Client: The target is the acid stress-induced BolA-like protein IbaG/YrbA from Gammaproteobacteria: MSADEVKALLEQALPDTTFEVEGGGAKFSVRAIGDIFAGKRPVQRQQTIYGVLNDKIASGEIHAVTMALFTPDEWSAQEN

The starting nanobody, numbered sequentially along its chain, is: EVQLVESGGGLVQAGGSLGLSCSASGLTFSNGLNGWYRQAPGKQREFVARIIGASSTRYADTVKGRFTISRDNAKNTVYLQMNSLKPEDTAVYYCSSLTLVNKRYWGQGTLVTVSS

The two are predicted to dock like this:
Amino acid sequence: MSADEVKALLEQALPDTTFEVEGGGAKFSVRAIGDIFAGKRPVQRQQTIYGVLNDKIASGEIHAVTMALFTPDEWSAQEN
Amino acid sequence: EVQLVESGGGLVQAGGSLGLSCSASGLTFSNGLNGWYRQAPGKQREFVARIIGASSTRYADTVKGRFTISRDNAKNTVYLQMNSLKPEDTAVYYCSSLTLVNKRYWGQGTLVTVSS
């Protein structure tokens, strides 16, 4: 799969979240900013992303996904 | 080069409405956290509204229920609809985009004056 294809899957499933996806083949890095992460612990945030990519992981099209998942407030606090 | 250009500012009577727009070149709004800020004379710049994704929005308490932020991805444009305007809304309004690589861009601003 391409990074653009992974990004499209995520955007279709989670339209209120904005994504940056890097990588290719079967290994990807996902950065995501969205209010959906508010009130969620890190494992819960990861499960949200895995839930979207589940079928591609099961098929072997995706083997590894590293993640950086933020609320908009968290992201704004790290700017500069 | 990234440029954000605001338009739609002007003079309006209290109780009136005004729509602002912000067009971008050199970046794509849908890939970032977009917002409006304002600065009244002699005051610090303050948050007004932000949008991320398709429709995830937040507003300053002072504008809730009166202002609406929106985005048109096909035109690469962010809007601020301002209703029930008050003299205290008088300020220079700035469009902003914060990218997913932690870079913030600002427009040059558009002046909104609300008279009683």

Consultant: Every structure and change in binding discussed here is a prediction, not a measurement.

Client: What's the likely effect of Ala54Ile in the nanobody?

Consultant: Likely no real change, so the starting design remains the incumbent. This CDR2 residue keeps its packing and backbone hydrogen bond with target Pro15 and adds a backbone bond to Asp16. Reliance on main-chain contacts may explain why a larger side chain matters little.

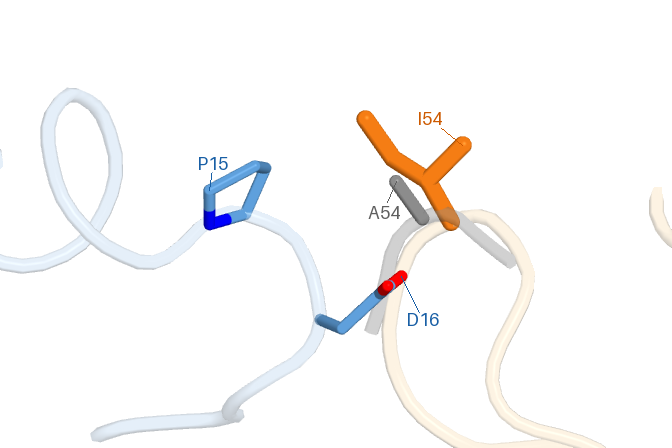
Ala54Ile beside target Pro15 and Asp16, with the old side chain gray, the new one orange and target residues blue. In every panel, a dashed line is a polar contact in that particular model; some don't hold up in repeat predictions, and the text doesn't count them.

Client: So if I introduce Leu98Phe/Leu100Val, does binding go down?

Consultant: Yes, predicted binding drops sharply. In CDR3, Leu98 rests against target Trp75, Ser76 and Glu79, while Leu100 covers the target's strand residues Thr18, Phe19, Glu20 and Ile33. The variant cannot be placed reliably, and neither mutation can be blamed alone.

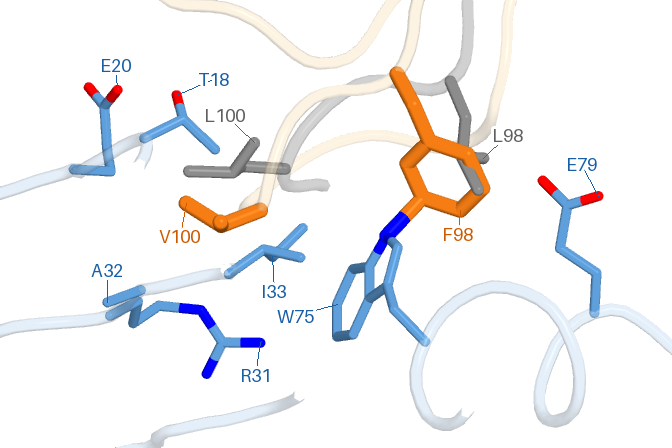
Leu98Phe/Leu100Val near target Thr18, Glu20, Ile33, Trp75 and Glu79.

Client: Does Ser56His render the nanobody less effective at binding?

Consultant: Yes, it is predicted to be far less effective. Ser56 in CDR2 lies against target Asp16 and hydrogen-bonds to Asp35. No dependable binding mode emerges with histidine, whose ring may not fit where the small hydroxyl does.

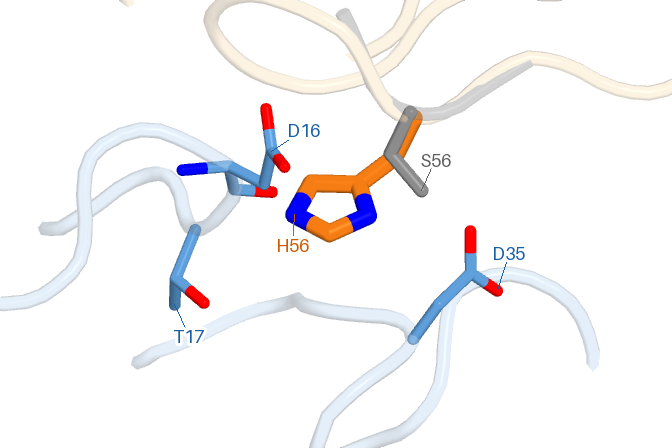
Ser56His overlaid on the earlier pose, with target Asp16, Thr17 and Asp35.

Client: Sort Ile52Ser into one of three bins: stronger binder, weaker binder, or no change.

Consultant: Weaker binder, by a large predicted margin. Ile52 in CDR2 nestles against target Thr18 and Ile33. Serine leaves the complex uncertain, plausibly because it is too short and polar to cover that patch.

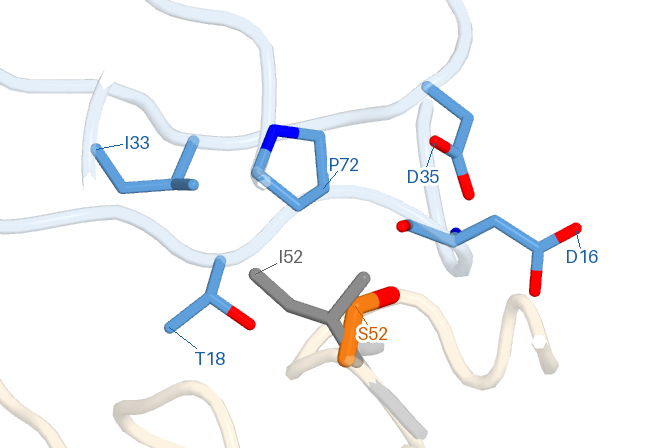
Ile52Ser overlaid on the earlier pose, with target Thr18, Ile33 and Pro72.

Client: What should I expect from Arg58Lys/Val101Ser?

Consultant: Likely a gain in binding, and this becomes the incumbent. Lys58 in CDR2 preserves arginine's salt bridge to target Asp73. In CDR3, Val101 only grazes target Trp75, and serine grazes Glu20 too. Nearby, binder Asn102 shifts a hydrogen bond from the backbone of target Gln78 to that of Trp75. These small differences don't clearly explain the gain or show which mutation supplies it.

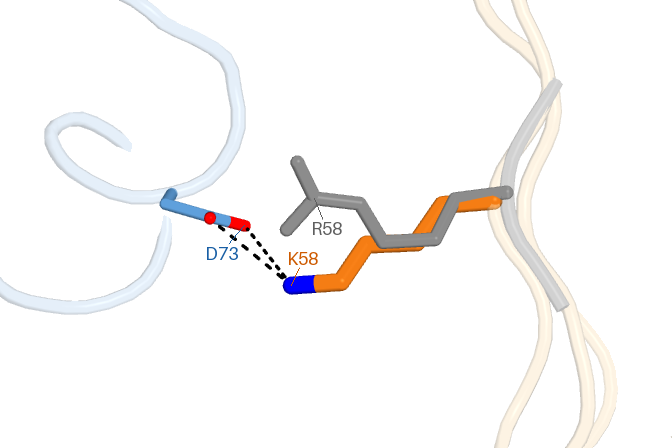
Arg58Lys beside target Asp73.

Client: If I introduce Asn31Ser/Leu100Ile, does binding fall?

Consultant: Yes, it is predicted to fall steeply. Position 31 in CDR1 loses its hydrogen bond to target Lys7. Ile100 keeps leucine's packing partners but trades a backbone hydrogen bond to target Arg31 for packing against it. Binder Asn102 also loses its bond to target Trp75. Either mutation, or both, could be responsible.

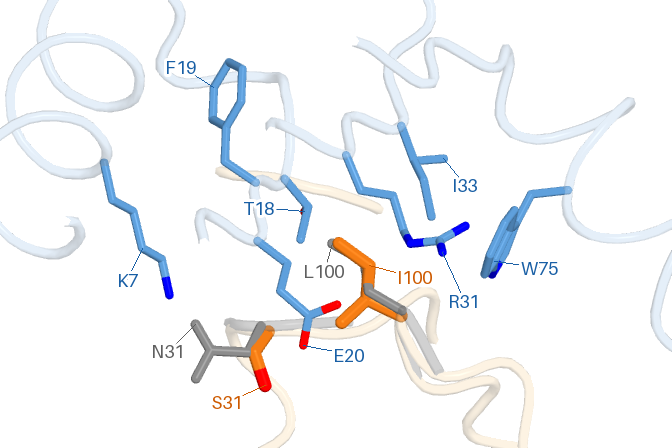
Asn31Ser/Leu100Ile near target Lys7, Thr18, Glu20, Arg31 and Ile33.

Client: Does Gly53His make the binder less effective?

Consultant: Yes, much less, according to the prediction. Gly53 in CDR2 hydrogen-bonds through its backbone to target Thr18, whereas histidine gives no trustworthy arrangement. The loop may need glycine's compactness or its unusual backbone angles.

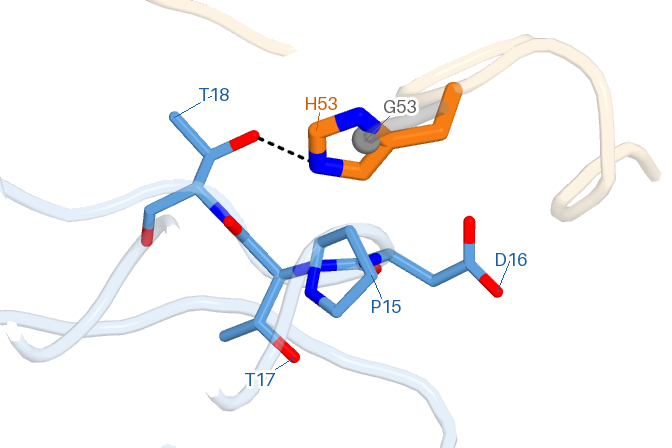
Gly53His beside target Pro15, Asp16, Thr17 and Thr18.

Client: Where does Leu33Ile/Ser55Gly belong: stronger, weaker, or unchanged?

Consultant: Far weaker, as modelled. In CDR1, the new isoleucine retains leucine's contact with target Pro72 and also reaches the target's own Ile33. In CDR2, glycine gives up Ser55's side-chain and backbone hydrogen bonds to target Asp16, a plausible cost that this round doesn't isolate. Binder Asn102's bond also moves from target Trp75 back to Gln78.

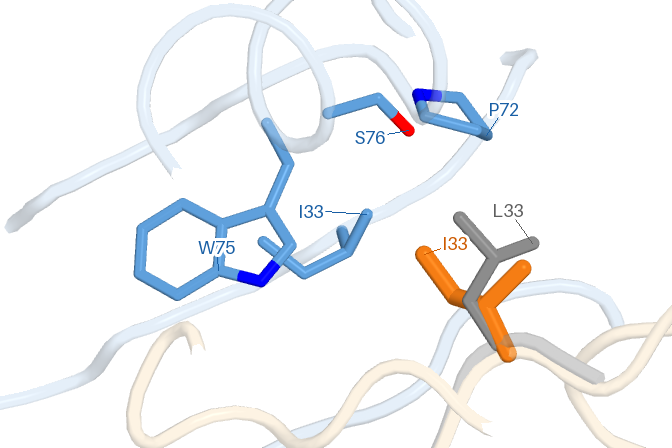
Binder Leu33Ile near target Ile33, Pro72, Trp75 and Ser76.

Client: What's the likely effect of Ser55Asn?

Consultant: Likely a loss in binding. Asparagine keeps the backbone bond to target Asp16 but loses the side-chain bond, and binder Asn102's bond to target Trp75 disappears. Polarity alone seems insufficient: serine's short hydroxyl may have the reach that suits this aspartate.

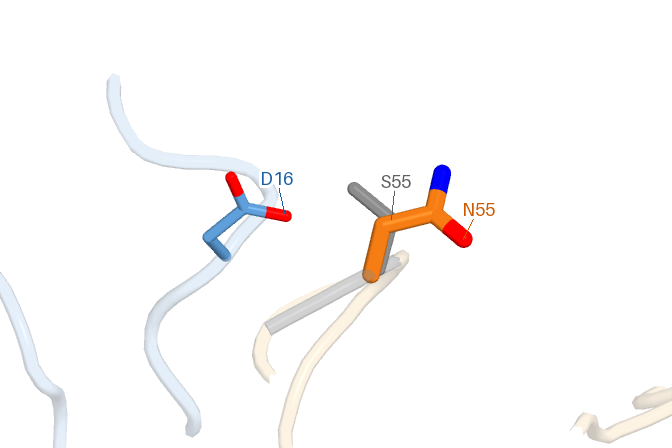
Ser55Asn beside target Asp16.

Client: So with Ser56Tyr, does binding go down?

Consultant: Yes, computed binding drops heavily. Serine's fit against target Asp16 and Asp35 gives way to an unresolved binding mode. Tyrosine has a hydroxyl too, but on a long ring, so crowding is again a reasonable guess.

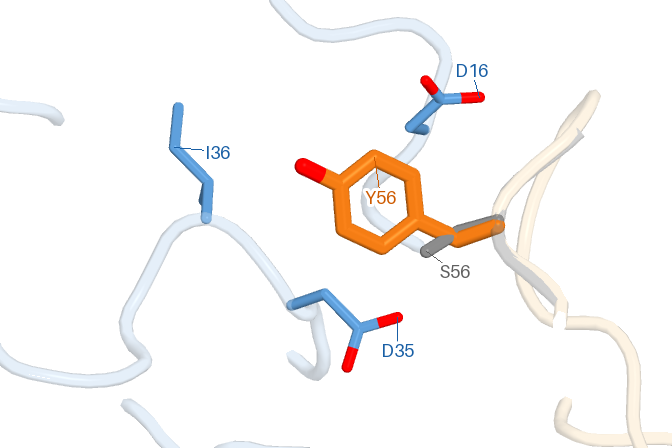
Ser56Tyr overlaid on the earlier pose, with target Asp16, Asp35 and Ile36.

Client: Does Leu100Met render the binder less effective?

Consultant: No, it is predicted to be more effective, and Met100 joins the incumbent. It keeps the packing against target Thr18, Phe19, Glu20 and Ile33 and extends it to Arg31, though the backbone bond there is absent in this model. A flexible, unbranched chain may settle better across the strands. Ile100 touches the same residues, so the list of partners alone doesn't explain success.

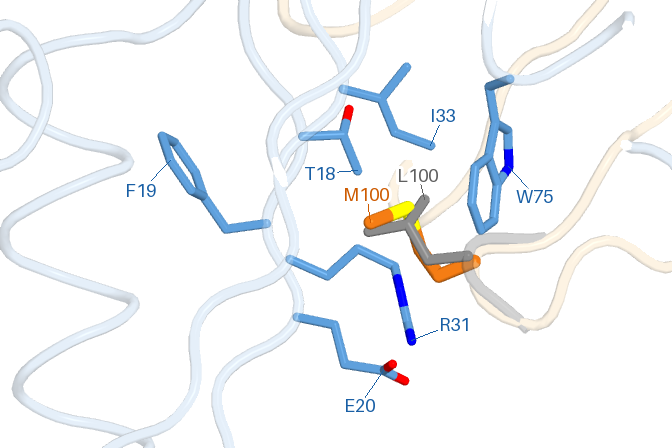
Leu100Met among target Thr18, Phe19, Glu20, Arg31 and Ile33.

Client: Sort Gly53Tyr: stronger binder, weaker binder, or no change.

Consultant: A much weaker binder is predicted. Where glycine brings its backbone up to target Thr18, tyrosine yields no convincing complex. That echoes histidine and suggests little room for a side chain.

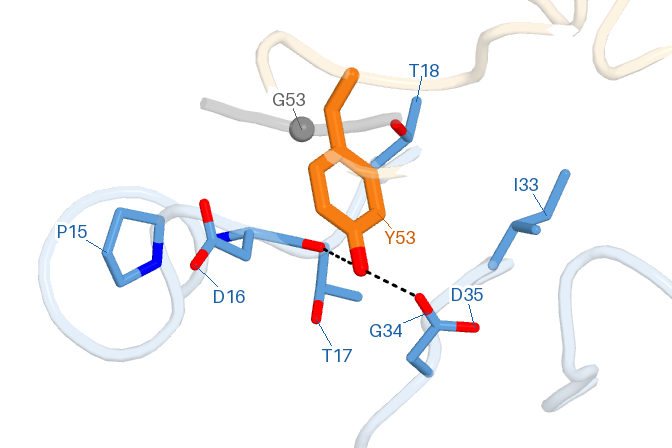
Gly53Tyr near target Pro15, Asp16, Thr18, Ile33 and Asp35.

Client: What is Arg50Lys likely to do?

Consultant: Likely cause a large loss in binding. Arg50 in CDR2 forms a salt bridge with target Asp35 and leans on Pro72. Lysine retains the charge, yet the nanobody has no reliable placement. Arginine's reach and broad, flat guanidinium group may both matter here.

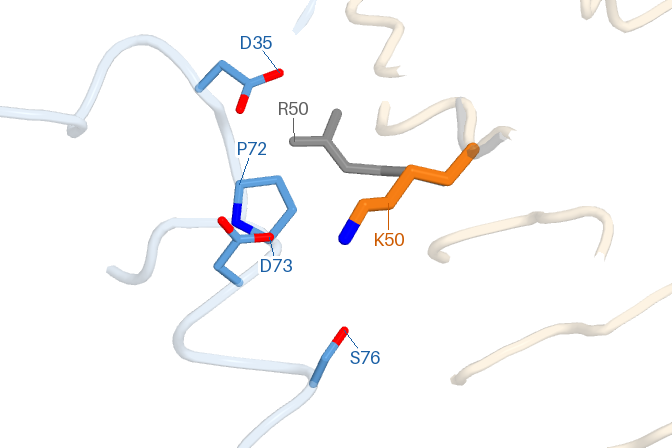
Arg50Lys overlaid on the earlier pose, with target Asp35, Pro72 and Asp73.

Client: If I introduce Gly53Ser, does binding drop?

Consultant: Yes, the predicted drop is large. Serine touches and hydrogen-bonds to target Asp16, but the backbone bond to Thr18 goes. Binder Ile52 also leaves target Thr18, and binder Ala54 loses its hold on target Pro15. Even a small side chain appears to dislodge the neighbouring loop residues.

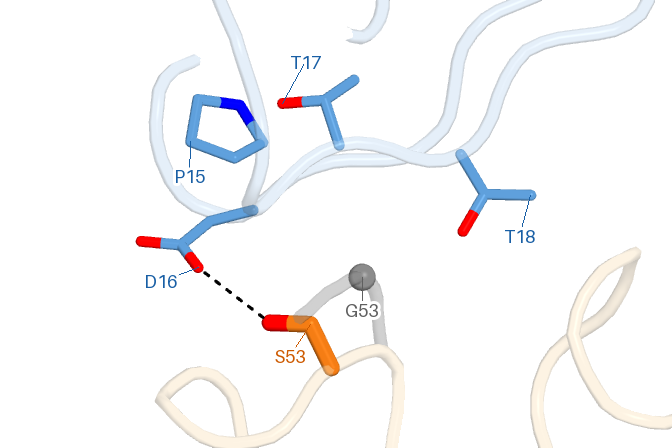
Gly53Ser beside target Pro15, Asp16, Thr17 and Thr18.

Client: Does Asn31Glu leave the binder less effective?

Consultant: No, it is expected to be about equally effective, and the incumbent keeps asparagine. In the incumbent's current model, Asn31 only brushes target Lys7 and Thr18. Glutamate does the same, forming no salt bridge despite the nearby positive charge.

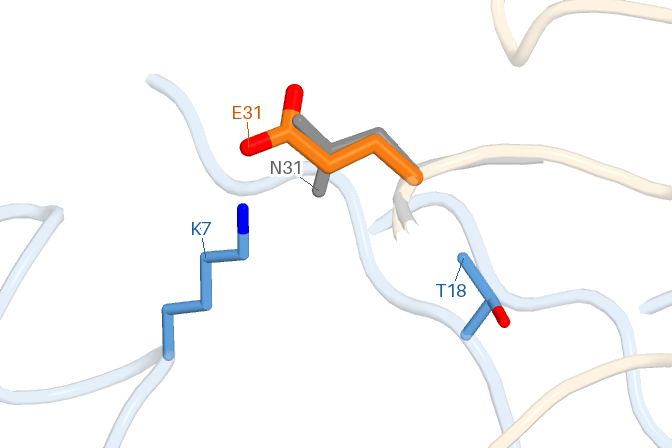
Asn31Glu near target Lys7 and Thr18.

Client: Which bin takes Arg50Pro/Ile52Tyr: stronger, weaker, or unchanged?

Consultant: Far weaker, by prediction. Proline abandons arginine's contacts with target Asp35 and Pro72. Tyr52 exchanges packing on target Thr18 and Ile33 for backbone bonds to Thr18 and contact with Pro72. Binder residues 54 to 56 lose some of their grip on target Pro15 and Asp16. New contacts, including a salt bridge from binder Lys58 to target Asp35, apparently don't compensate.

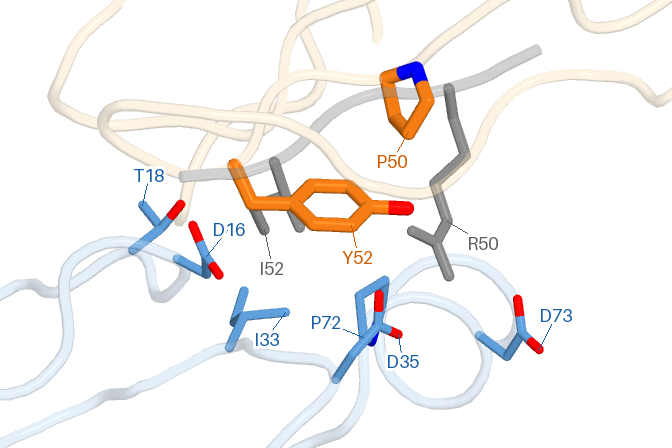
Arg50Pro/Ile52Tyr near target Thr18, Ile33, Asp35 and Pro72.

Client: What's the likely effect of Ser55Ile/Ser101Leu?

Consultant: Likely a major loss in binding. Ile55 sits against target Pro15 and Asp16 without serine's hydrogen bonds, while position 101 stays peripheral. A greasy group beside a carboxylate is a plausible culprit, though Leu101 may contribute.

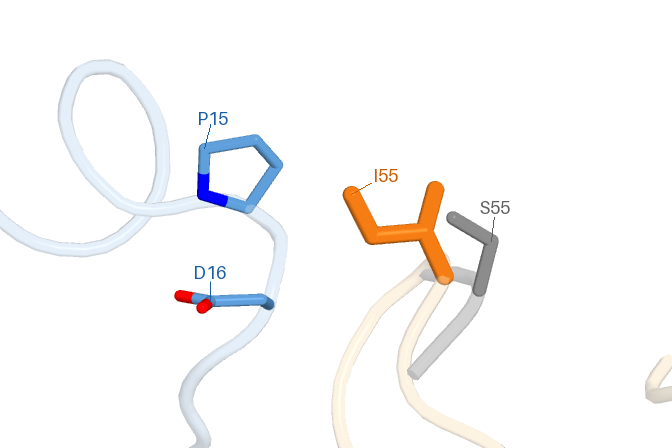
Ser55Ile beside target Pro15 and Asp16.

Client: So if I introduce Asn102Ala, does binding go down?

Consultant: No, predicted binding goes up, and Ala102 enters the incumbent. By now Asn102 in CDR3 hydrogen-bonds to the backbone of target Trp75, Glu79 and Asn80, and lies against Trp75 and Glu79. Alanine sheds the side-chain bonds, keeps a main-chain bond with Asn80 and tucks against Trp75 and Gln78. Perhaps the amide's bonds don't repay the cost of stripping away its water.

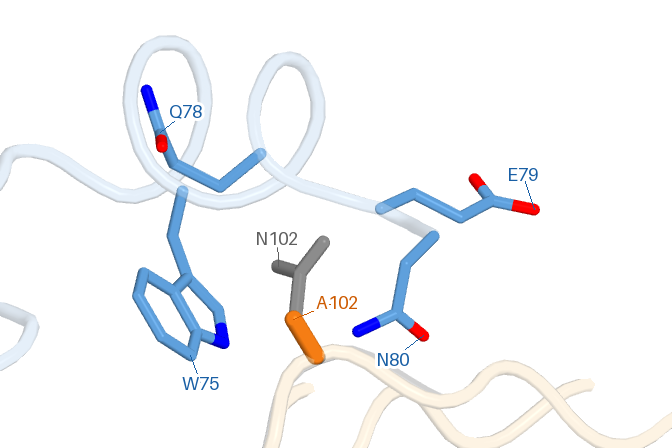
Asn102Ala near target Trp75, Gln78, Glu79 and Asn80.

Client: Does Thr28Ile make the binder less effective?

Consultant: No, about equally effective in the prediction, so the incumbent stands. Neither side chain at this CDR1 position makes lasting contact with the target, which probably explains the indifference.

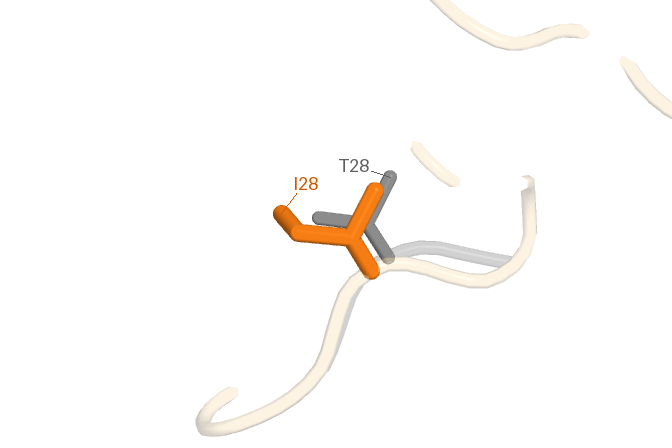
Thr28Ile, with no target residue close enough to draw.

Client: Which design comes out best overall?

Consultant: The one carrying Arg58Lys/Leu100Met/Val101Ser/Asn102Ala. It is predicted to bind far better than the start, with a confidently modelled interface: EVQLVESGGGLVQAGGSLGLSCSASGLTFSNGLNGWYRQAPGKQREFVARIIGASSTKYADTVKGRFTISRDNAKNTVYLQMNSLKPEDTAVYYCSSLTMSAKRYWGQGTLVTVSS

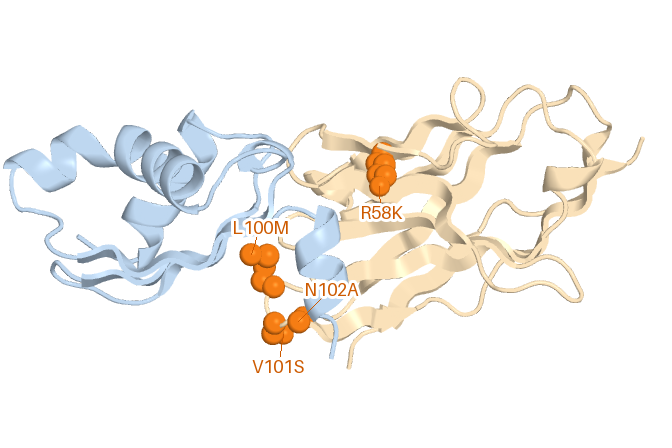
The final complex, with the target pale blue, the binder pale orange and side chains that differ from the start as orange spheres.

Client: What does this target want from a binder?

Consultant: The predictions favor a closely fitted CDR2. That means arginine at 50 for target Asp35, hydrophobic isoleucine at 52 against target Thr18 and Ile33, glycine at 53, and small serine hydroxyls at 55 and 56 for target Asp16 and Asp35. At 58, either lysine or arginine pairs with target Asp73.

In CDR3, they favor flexible methionine at 100 across the target's strands and small alanine at 102 beside target Trp75. The best design also retains Leu98 and the backbone of Thr99 against that tryptophan, and Arg104 paired with target Glu79, though no round tests these individually.

They argue against adding a side chain at 53, rings at 56, replacing the hydroxyl at 55, shrinking 52 to serine, or assuming lysine can stand in for Arg50. The lone mutations at 28, 31 and 54 are tolerated but bring no predicted gain.